# Side-chain replacements in a nanobody against an Hcp protein

Target, an Hcp family type VI secretion system effector from Pseudomonadota: MPVPAYMTIEGATQGDISAGACSADSIGTLSKSSHEDEIMVQAFSGDIIVPKDPQSGQPSGQRVHDGFTITKIFDKSSPMLYQALSTGEQLNSVVLKWFRTAPSGEQEHYFTIEAKEATITGIRTQMPNCLDPNNNSFTHMEEVSFSYKEINWTHEVAGTSGTDSWNS

Starting nanobody, the binder: QVQLQESGGGLVQAGGSLRLSCAASGTTIEDNAMGWYRQAPGKEREFVATILPVGFRAYADSVKGRFTISRDNAKNTVYLQMNSLKPEDTAVYYCAVLAMPFSPPEYWGQGTQVTVSS

Modelled complex:
Amino acid sequence: MPVPAYMTIEGATQGDISAGACSADSIGTLSKSSHEDEIMVQAFSGDIIVPKDPQSGQPSGQRVHDGFTITKIFDKSSPMLYQALSTGEQLNSVVLKWFRTAPSGEQEHYFTIEAKEATITGIRTQMPNCLDPNNNSFTHMEEVSFSYKEINWTHEVAGTSGTDSWNS
Amino acid sequence: QVQLQESGGGLVQAGGSLRLSCAASGTTIEDNAMGWYRQAPGKEREFVATILPVGFRAYADSVKGRFTISRDNAKNTVYLQMNSLKPEDTAVYYCAVLAMPFSPPEYWGQGTQVTVSS
Repeated sequence: MPVPAYMTIEGATQGDISAGACSADSIGTLSKSSHEDEIMVQAFSGDIIVPKDPQSGQPSGQRVHDGFTITKIFDKSSPMLYQALSTGEQLNSVVLKWFRTAPSGEQEHYFTIEAKEATITGIRTQMPNCLDPNNNSFTHMEEVSFSYKEINWTHEVAGTSGTDSWNS
Repeated sequence: QVQLQESGGGLVQAGGSLRLSCAASGTTIEDNAMGWYRQAPGKEREFVATILPVGFRAYADSVKGRFTISRDNAKNTVYLQMNSLKPEDTAVYYCAVLAMPFSPPEYWGQGTQVTVSS
């Protein structure tokens, strides 16, 4: 089974939006005691557009970051995320952590993305028709989209990192 | 020893599609950013796409919406799906290993020729 990613969010107004998101009171039997104050992330995608640098043919500092989108189940953070969207609240930090099975069999944190000066750009909520038996494998889910001004990537096992920012 | 073997190039009509594959050995693509670059005759090698170990990707503006980079960690293989091909996409396409997005490539493949006829 694929391992979910886990996310923390510090909002400029609401503070720790991810607090308790993976607790038993929040998501029931899906809760994880080692991740209680983190949002469980089921899917992630993000894209960057790179203008051509006519001098070198290499990526330039004029990159366009389209942002990223996560898929999550409803949890304790959901109302706070709707509030942040409705007010345009700046998220000071959004940290995503990826895990994989180490050779020891333990889950190891191997990759981190941190977005700074982020904003929620949209939330798409869906609940498939629960009376349709073809939907028995679906749960209540939401897609949350983010923009950011700065992003950092770290491979925690290989010890490599990168960053990009665009303030204009 | 890191080796990258591209395949899937060829001749295709404008508007057509091709899928390039890059089989890696001597390294694990899950630990690296992987990329595609291309070089047209008489021009410098240019960036096409890159993919992180996670679901983050980068594309040159000229290929946005037409090309998709993907990976299969079990096969240690990276793909480039090229749709709506144009004559200006004609080039030798190279697979590359990078430490992180936008880092200089550390290793290169031999390249595969893509020719788009009008």

Residues are numbered sequentially along each chain, without an antibody numbering scheme. In the starting model, the binder's CDR2 ran alongside the target strand spanning Gly46 to Val50 and covered a hydrophobic surface that included Phe111 and Trp153. CDR3 also reached Trp153, while CDR1 met the target's Arg100. All structures were computed, and each effect reported here rests on a model's assessment of the interface, not on a measurement.

## CDR2 and its CDR3 neighbour

In round 1, L52T+F56K was predicted to be strongly deleterious. The binder's Leu52 had rested on the target's Phe111 and Trp153, and Phe56 on a patch including Phe44, Ile48, Ile113 and Ile151. The variant had no reliable pose. Polar or charged groups probably suited these nonpolar surroundings poorly, though the two effects could not be separated.

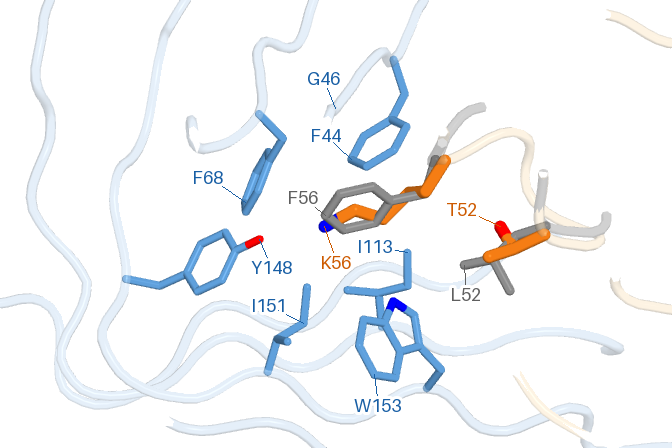
L52T+F56K overlaid on the earlier pose, with old side chains gray, new ones orange and target residues, including Phe44, Ile151 and Trp153, blue. The close-ups each come from a single predicted structure, whose polar contacts are dashed; the text goes by what most predictions agree on, which may be fewer bonds.

F56M+Y59H, in round 2, was predicted to bind more tightly. The binder's Met56 kept the target's Phe44, Gly46, Ile48 and Ile151, gave up Asp47 and Ile113, and reached Trp153. His59 retained the backbone hydrogen bonds to Ile48 and Val50, although binder Gly55 lost its bond to Gly46. Flexible methionine may have fitted the patch better, but neither replacement was tested alone. Both were carried forward.

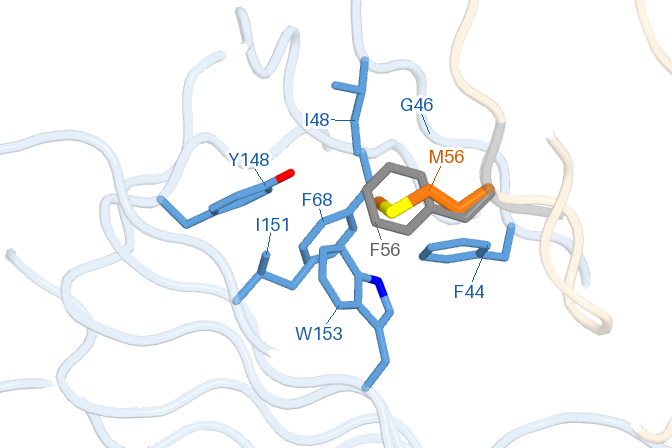
F56M with target Phe44, Ile48, Ile151 and Trp153.

Round 3 tried M56W+F102V, which the model found much less likely to bind than the best design so far. The binder's Phe102, in CDR3, had lain against the target's Ile48, Val50 and Arg63. No dependable pose emerged. Tryptophan may have crowded the Met56 patch, valine may have fallen short of Phe102's partners, or both.

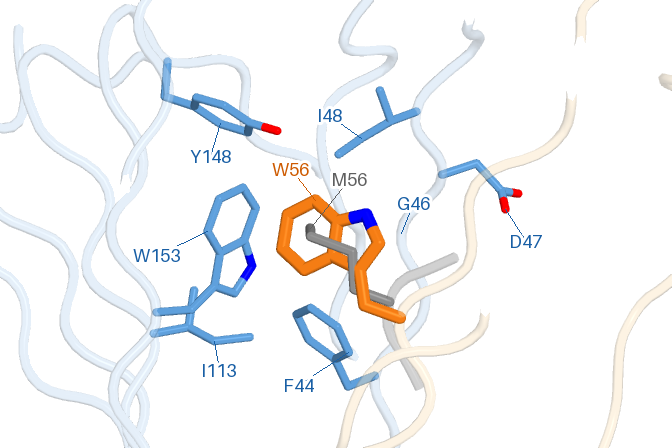
M56W with target Phe44, Ile48 and Trp153.

## CDR1 and the CDR2 strand

Round 4, D31Y+A58V, was predicted to bind far worse and could not be placed with confidence. The binder's Asp31 had formed a salt bridge with the target's Arg100 and a hydrogen bond to His155, while Ala58 touched Ile48. Lost charge and added bulk were both plausible causes.

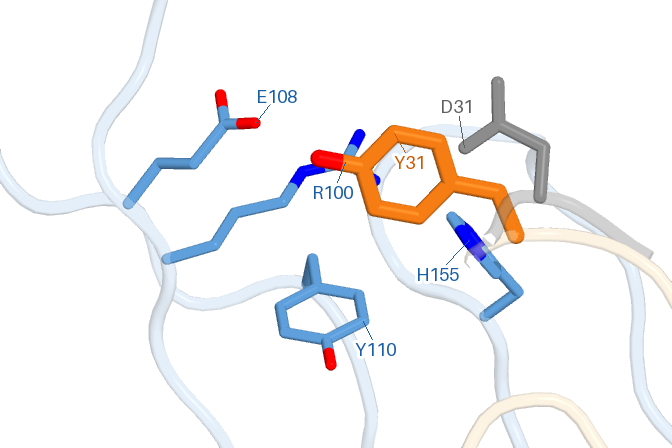
D31Y overlaid on the earlier pose, near target Arg100 and His155.

D31G alone, in round 5, was predicted to bind more weakly. Glycine lost the salt bridge and only grazed the target's His155, and the binder's Glu30 also lost its hydrogen bond to that histidine. The aspartate seemed to help hold CDR1 in place.

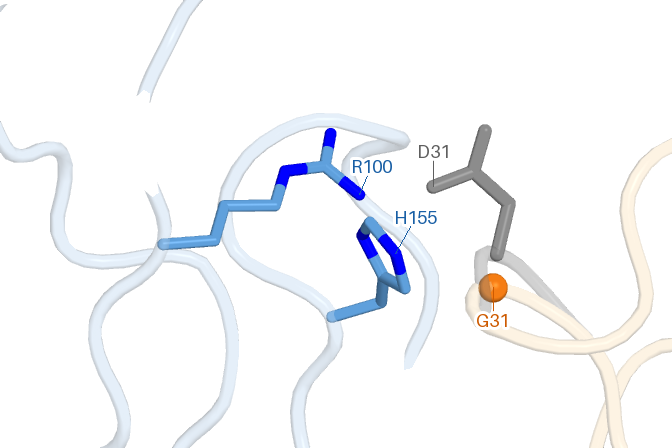
D31G with target Arg100 and His155.

In round 6, L52N was predicted to be highly deleterious, leaving no trustworthy pose. Asparagine is close to leucine in size, which suggested that the target's Phe111 and Trp153 called for a nonpolar partner.

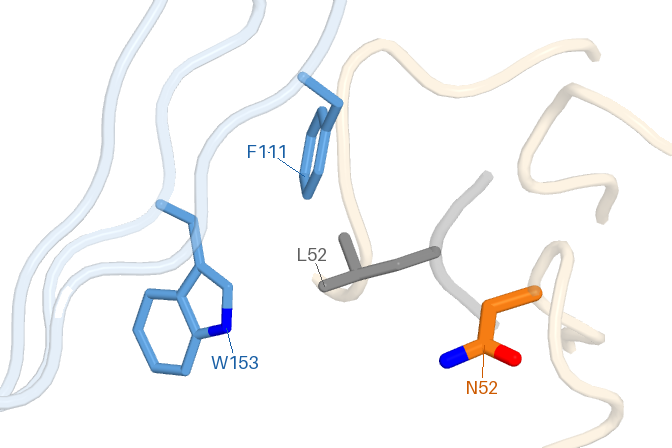
L52N with target Phe111 and Trp153.

With D31K+R57I in round 7, binding was predicted to be much weaker, and the pose was unresolved. Lysine would have brought a positive charge toward the target's Arg100. The binder's Arg57 had made backbone hydrogen bonds to Gly46 and Ile48, plus a salt bridge with Asp47 that isoleucine could not form. Either disrupted charge pair could have been responsible.

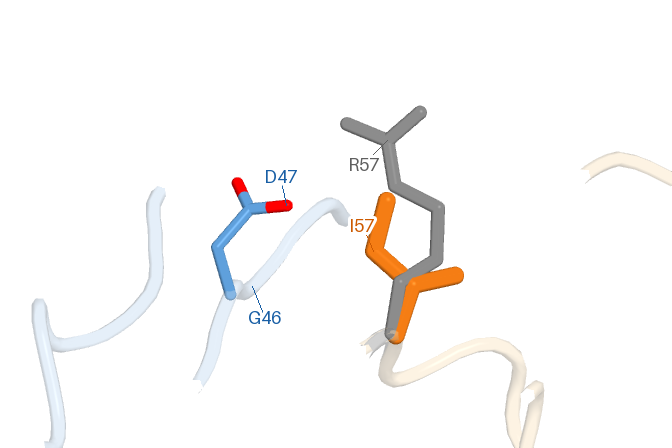
R57I overlaid on the earlier pose, beside target Gly46 and Asp47.

Round 8 introduced G55D, which was predicted to be beneficial. The binder's Gly55 had been scarcely in contact with the target's Gly46, whereas Asp55 restored the backbone hydrogen bond. Since that bond did not involve the side chain, aspartate perhaps acted by favoring a suitable turn shape. The replacement was kept.

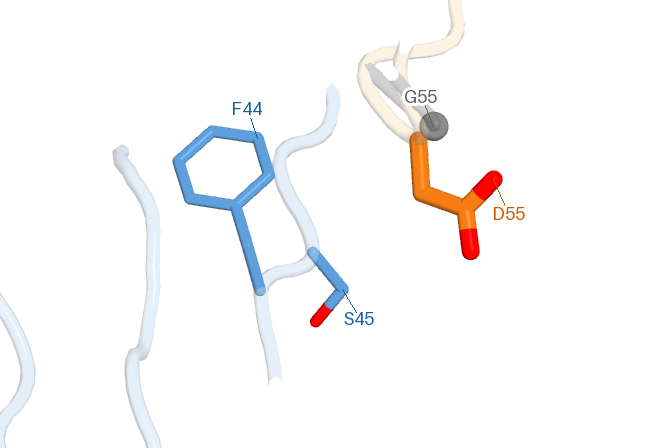
G55D near target Phe44 and Ser45.

E30F+V54Y, in round 9, was predicted to bind much worse than the new best design so far and gave no credible pose. The binder's Glu30 had paired with the target's Arg100, and Val54 had nestled against Trp98 and Phe111. The aromatic rings removed a charge at one site and may have overfilled the other.

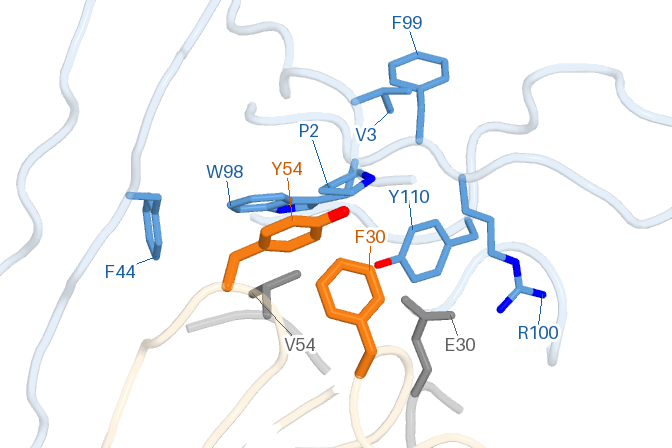
E30F+V54Y with target Trp98, Arg100 and Tyr110.

In round 10, D31E was less likely to bind, by the model. Glutamate preserved the salt bridge with the target's Arg100 but lost the hydrogen bond and packing with His155. Binder Phe47 also parted from target Pro59. Charge alone appeared insufficient, with aspartate's shorter reach serving both partners.

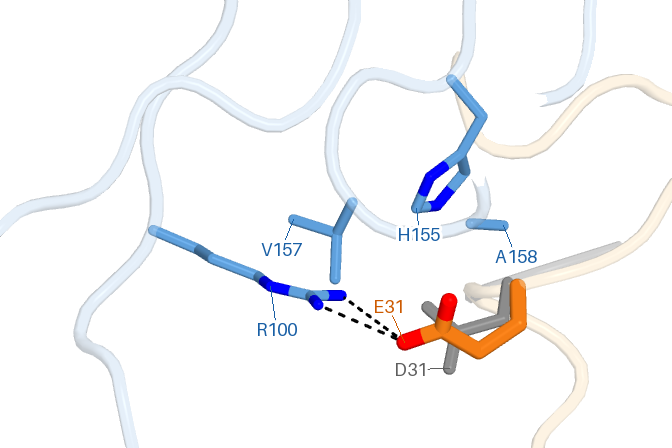
D31E with target Arg100 and His155.

## The hydrophobic surface around Trp153 and Ile48

L52M, in round 11, was predicted to be neutral and was not retained. Methionine covered the target's Phe111 and Trp153 as leucine had, although the binder's Met56 lost touch with Trp153. Together with L52N, this suggested that hydrophobicity mattered more here than exact shape.

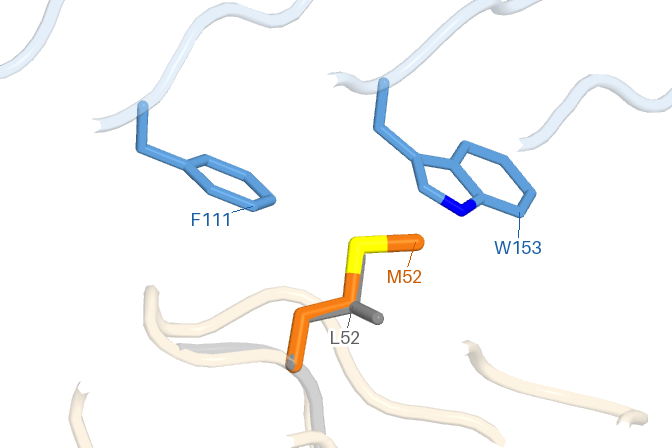
L52M with target Phe111 and Trp153.

Round 12, M56I, was predicted to bind far more weakly. The binder's Met56 had reached the target's Phe44, Gly46, Phe68, Ile151 and Trp153, but isoleucine yielded no reliable pose. Being shorter and branched next to the backbone, it may have been unable to extend into the patch as methionine and phenylalanine did.

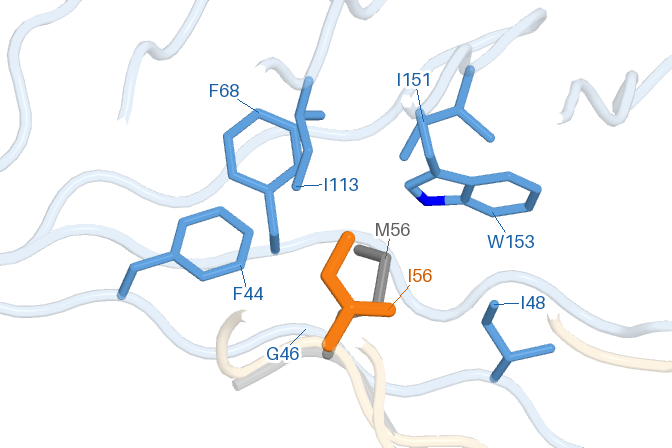
M56I with target Phe44, Phe68, Ile151 and Trp153.

In round 13, F102Y was predicted to be strongly deleterious, and the model could not settle on a pose. The only addition was a hydroxyl on the ring that had lain against the target's Ile48, Val50 and Arg63. That group may have lacked room or a hydrogen-bonding partner.

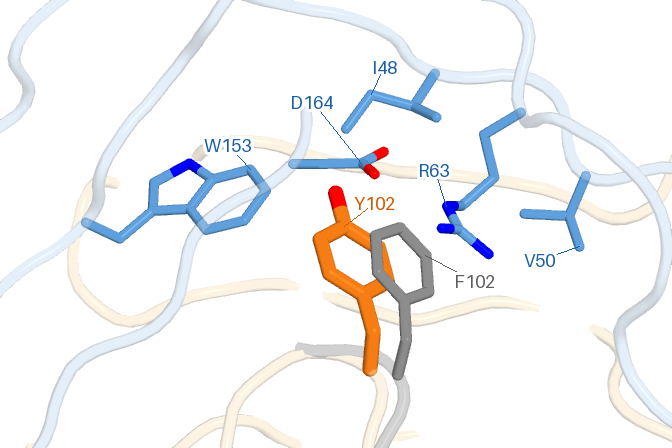
F102Y overlaid on the earlier pose, among target Ile48, Val50 and Arg63.

A58H, in round 14, made the nanobody much less likely to bind, by the model, again with an uncertain pose. The binder's Ala58 had touched the target's Ile48 from between residues 57 and 59, both backbone-bonded to the target. A rigid, polar ring could have pried the paired strands apart.

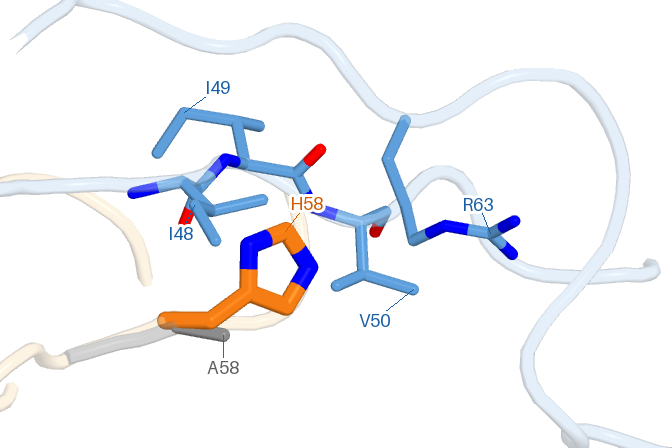
A58H overlaid on the earlier pose, beside target Ile48 and Val50.

Round 15 tested P101M, which was predicted to bind far more tightly. Methionine lay on the target's Trp153 as proline had, so the new contacts arose nearby. The binder's Ala99 gained a backbone hydrogen bond to Thr160, and Met100 gained packing with Phe111 and Trp153. Removing proline's constraint may have let CDR3 settle closer. The replacement was carried forward.

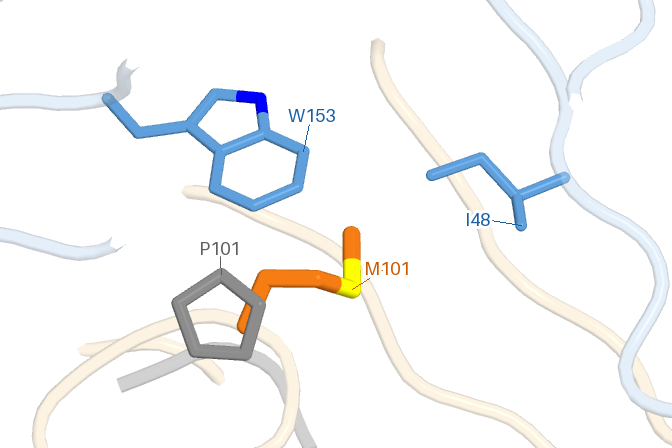
P101M with target Ile48 and Trp153.

In round 16, A58M was predicted to bind worse than the best design so far. Methionine added the target's Val50 to the Ile48 contact, and binder Phe47 and Phe102 gained contacts too. However, binder Met56 lost Ile151 and Trp153, and Met100 lost Phe111. As with histidine, extra bulk seemed to disturb the fit, here at the expense of central packing.

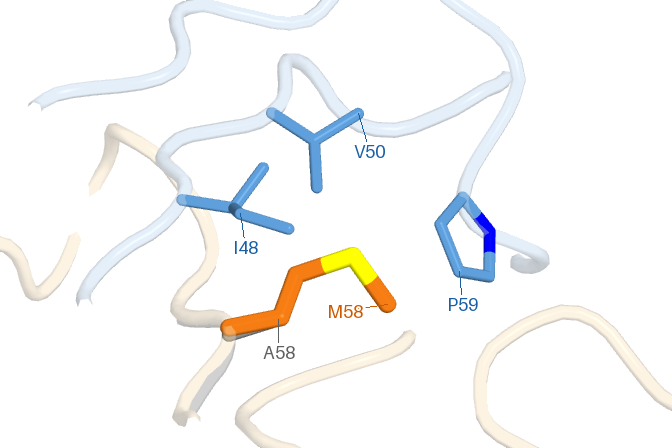
A58M with target Ile48, Val50 and Pro59.

## What the target asks of a binder

The best design overall came from round 15, carried G55D+F56M+Y59H+P101M, and was predicted to bind far better than the starting nanobody.

Final sequence: QVQLQESGGGLVQAGGSLRLSCAASGTTIEDNAMGWYRQAPGKEREFVATILPVDMRAHADSVKGRFTISRDNAKNTVYLQMNSLKPEDTAVYYCAVLAMMFSPPEYWGQGTQVTVSS

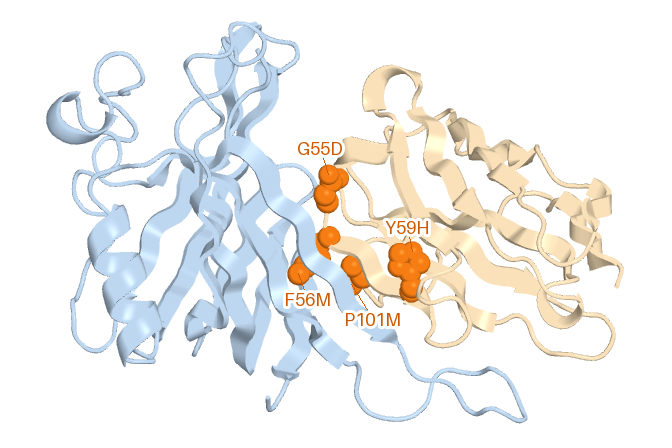
The final complex, with the target pale blue, the binder pale orange and side chains that differ from the start as orange spheres.

The predictions favored a CDR2 whose backbone paired with the target's Gly46, Ile48 and Val50 through binder residues 55, 57 and 59, with aspartate preferred over glycine at 55 and a small alanine at 58. Around the target's Phe111, Ile151 and Trp153, they favored nonpolar binder side chains: leucine or methionine at 52, methionine at 56 (introduced together with His59), and methionine over proline at 101. The binder's Phe102 suited Ile48 and Val50, while Asp31 had the charge and length to engage both Arg100 and His155.

The predictions argued against a polar residue at binder position 52, isoleucine at 56, bulk at 58, a hydroxyl on Phe102, and removing or lengthening Asp31. The binder's Glu30, Val54 and Arg57 also contacted the target, but were replaced only in pairs, so their individual importance remained unknown.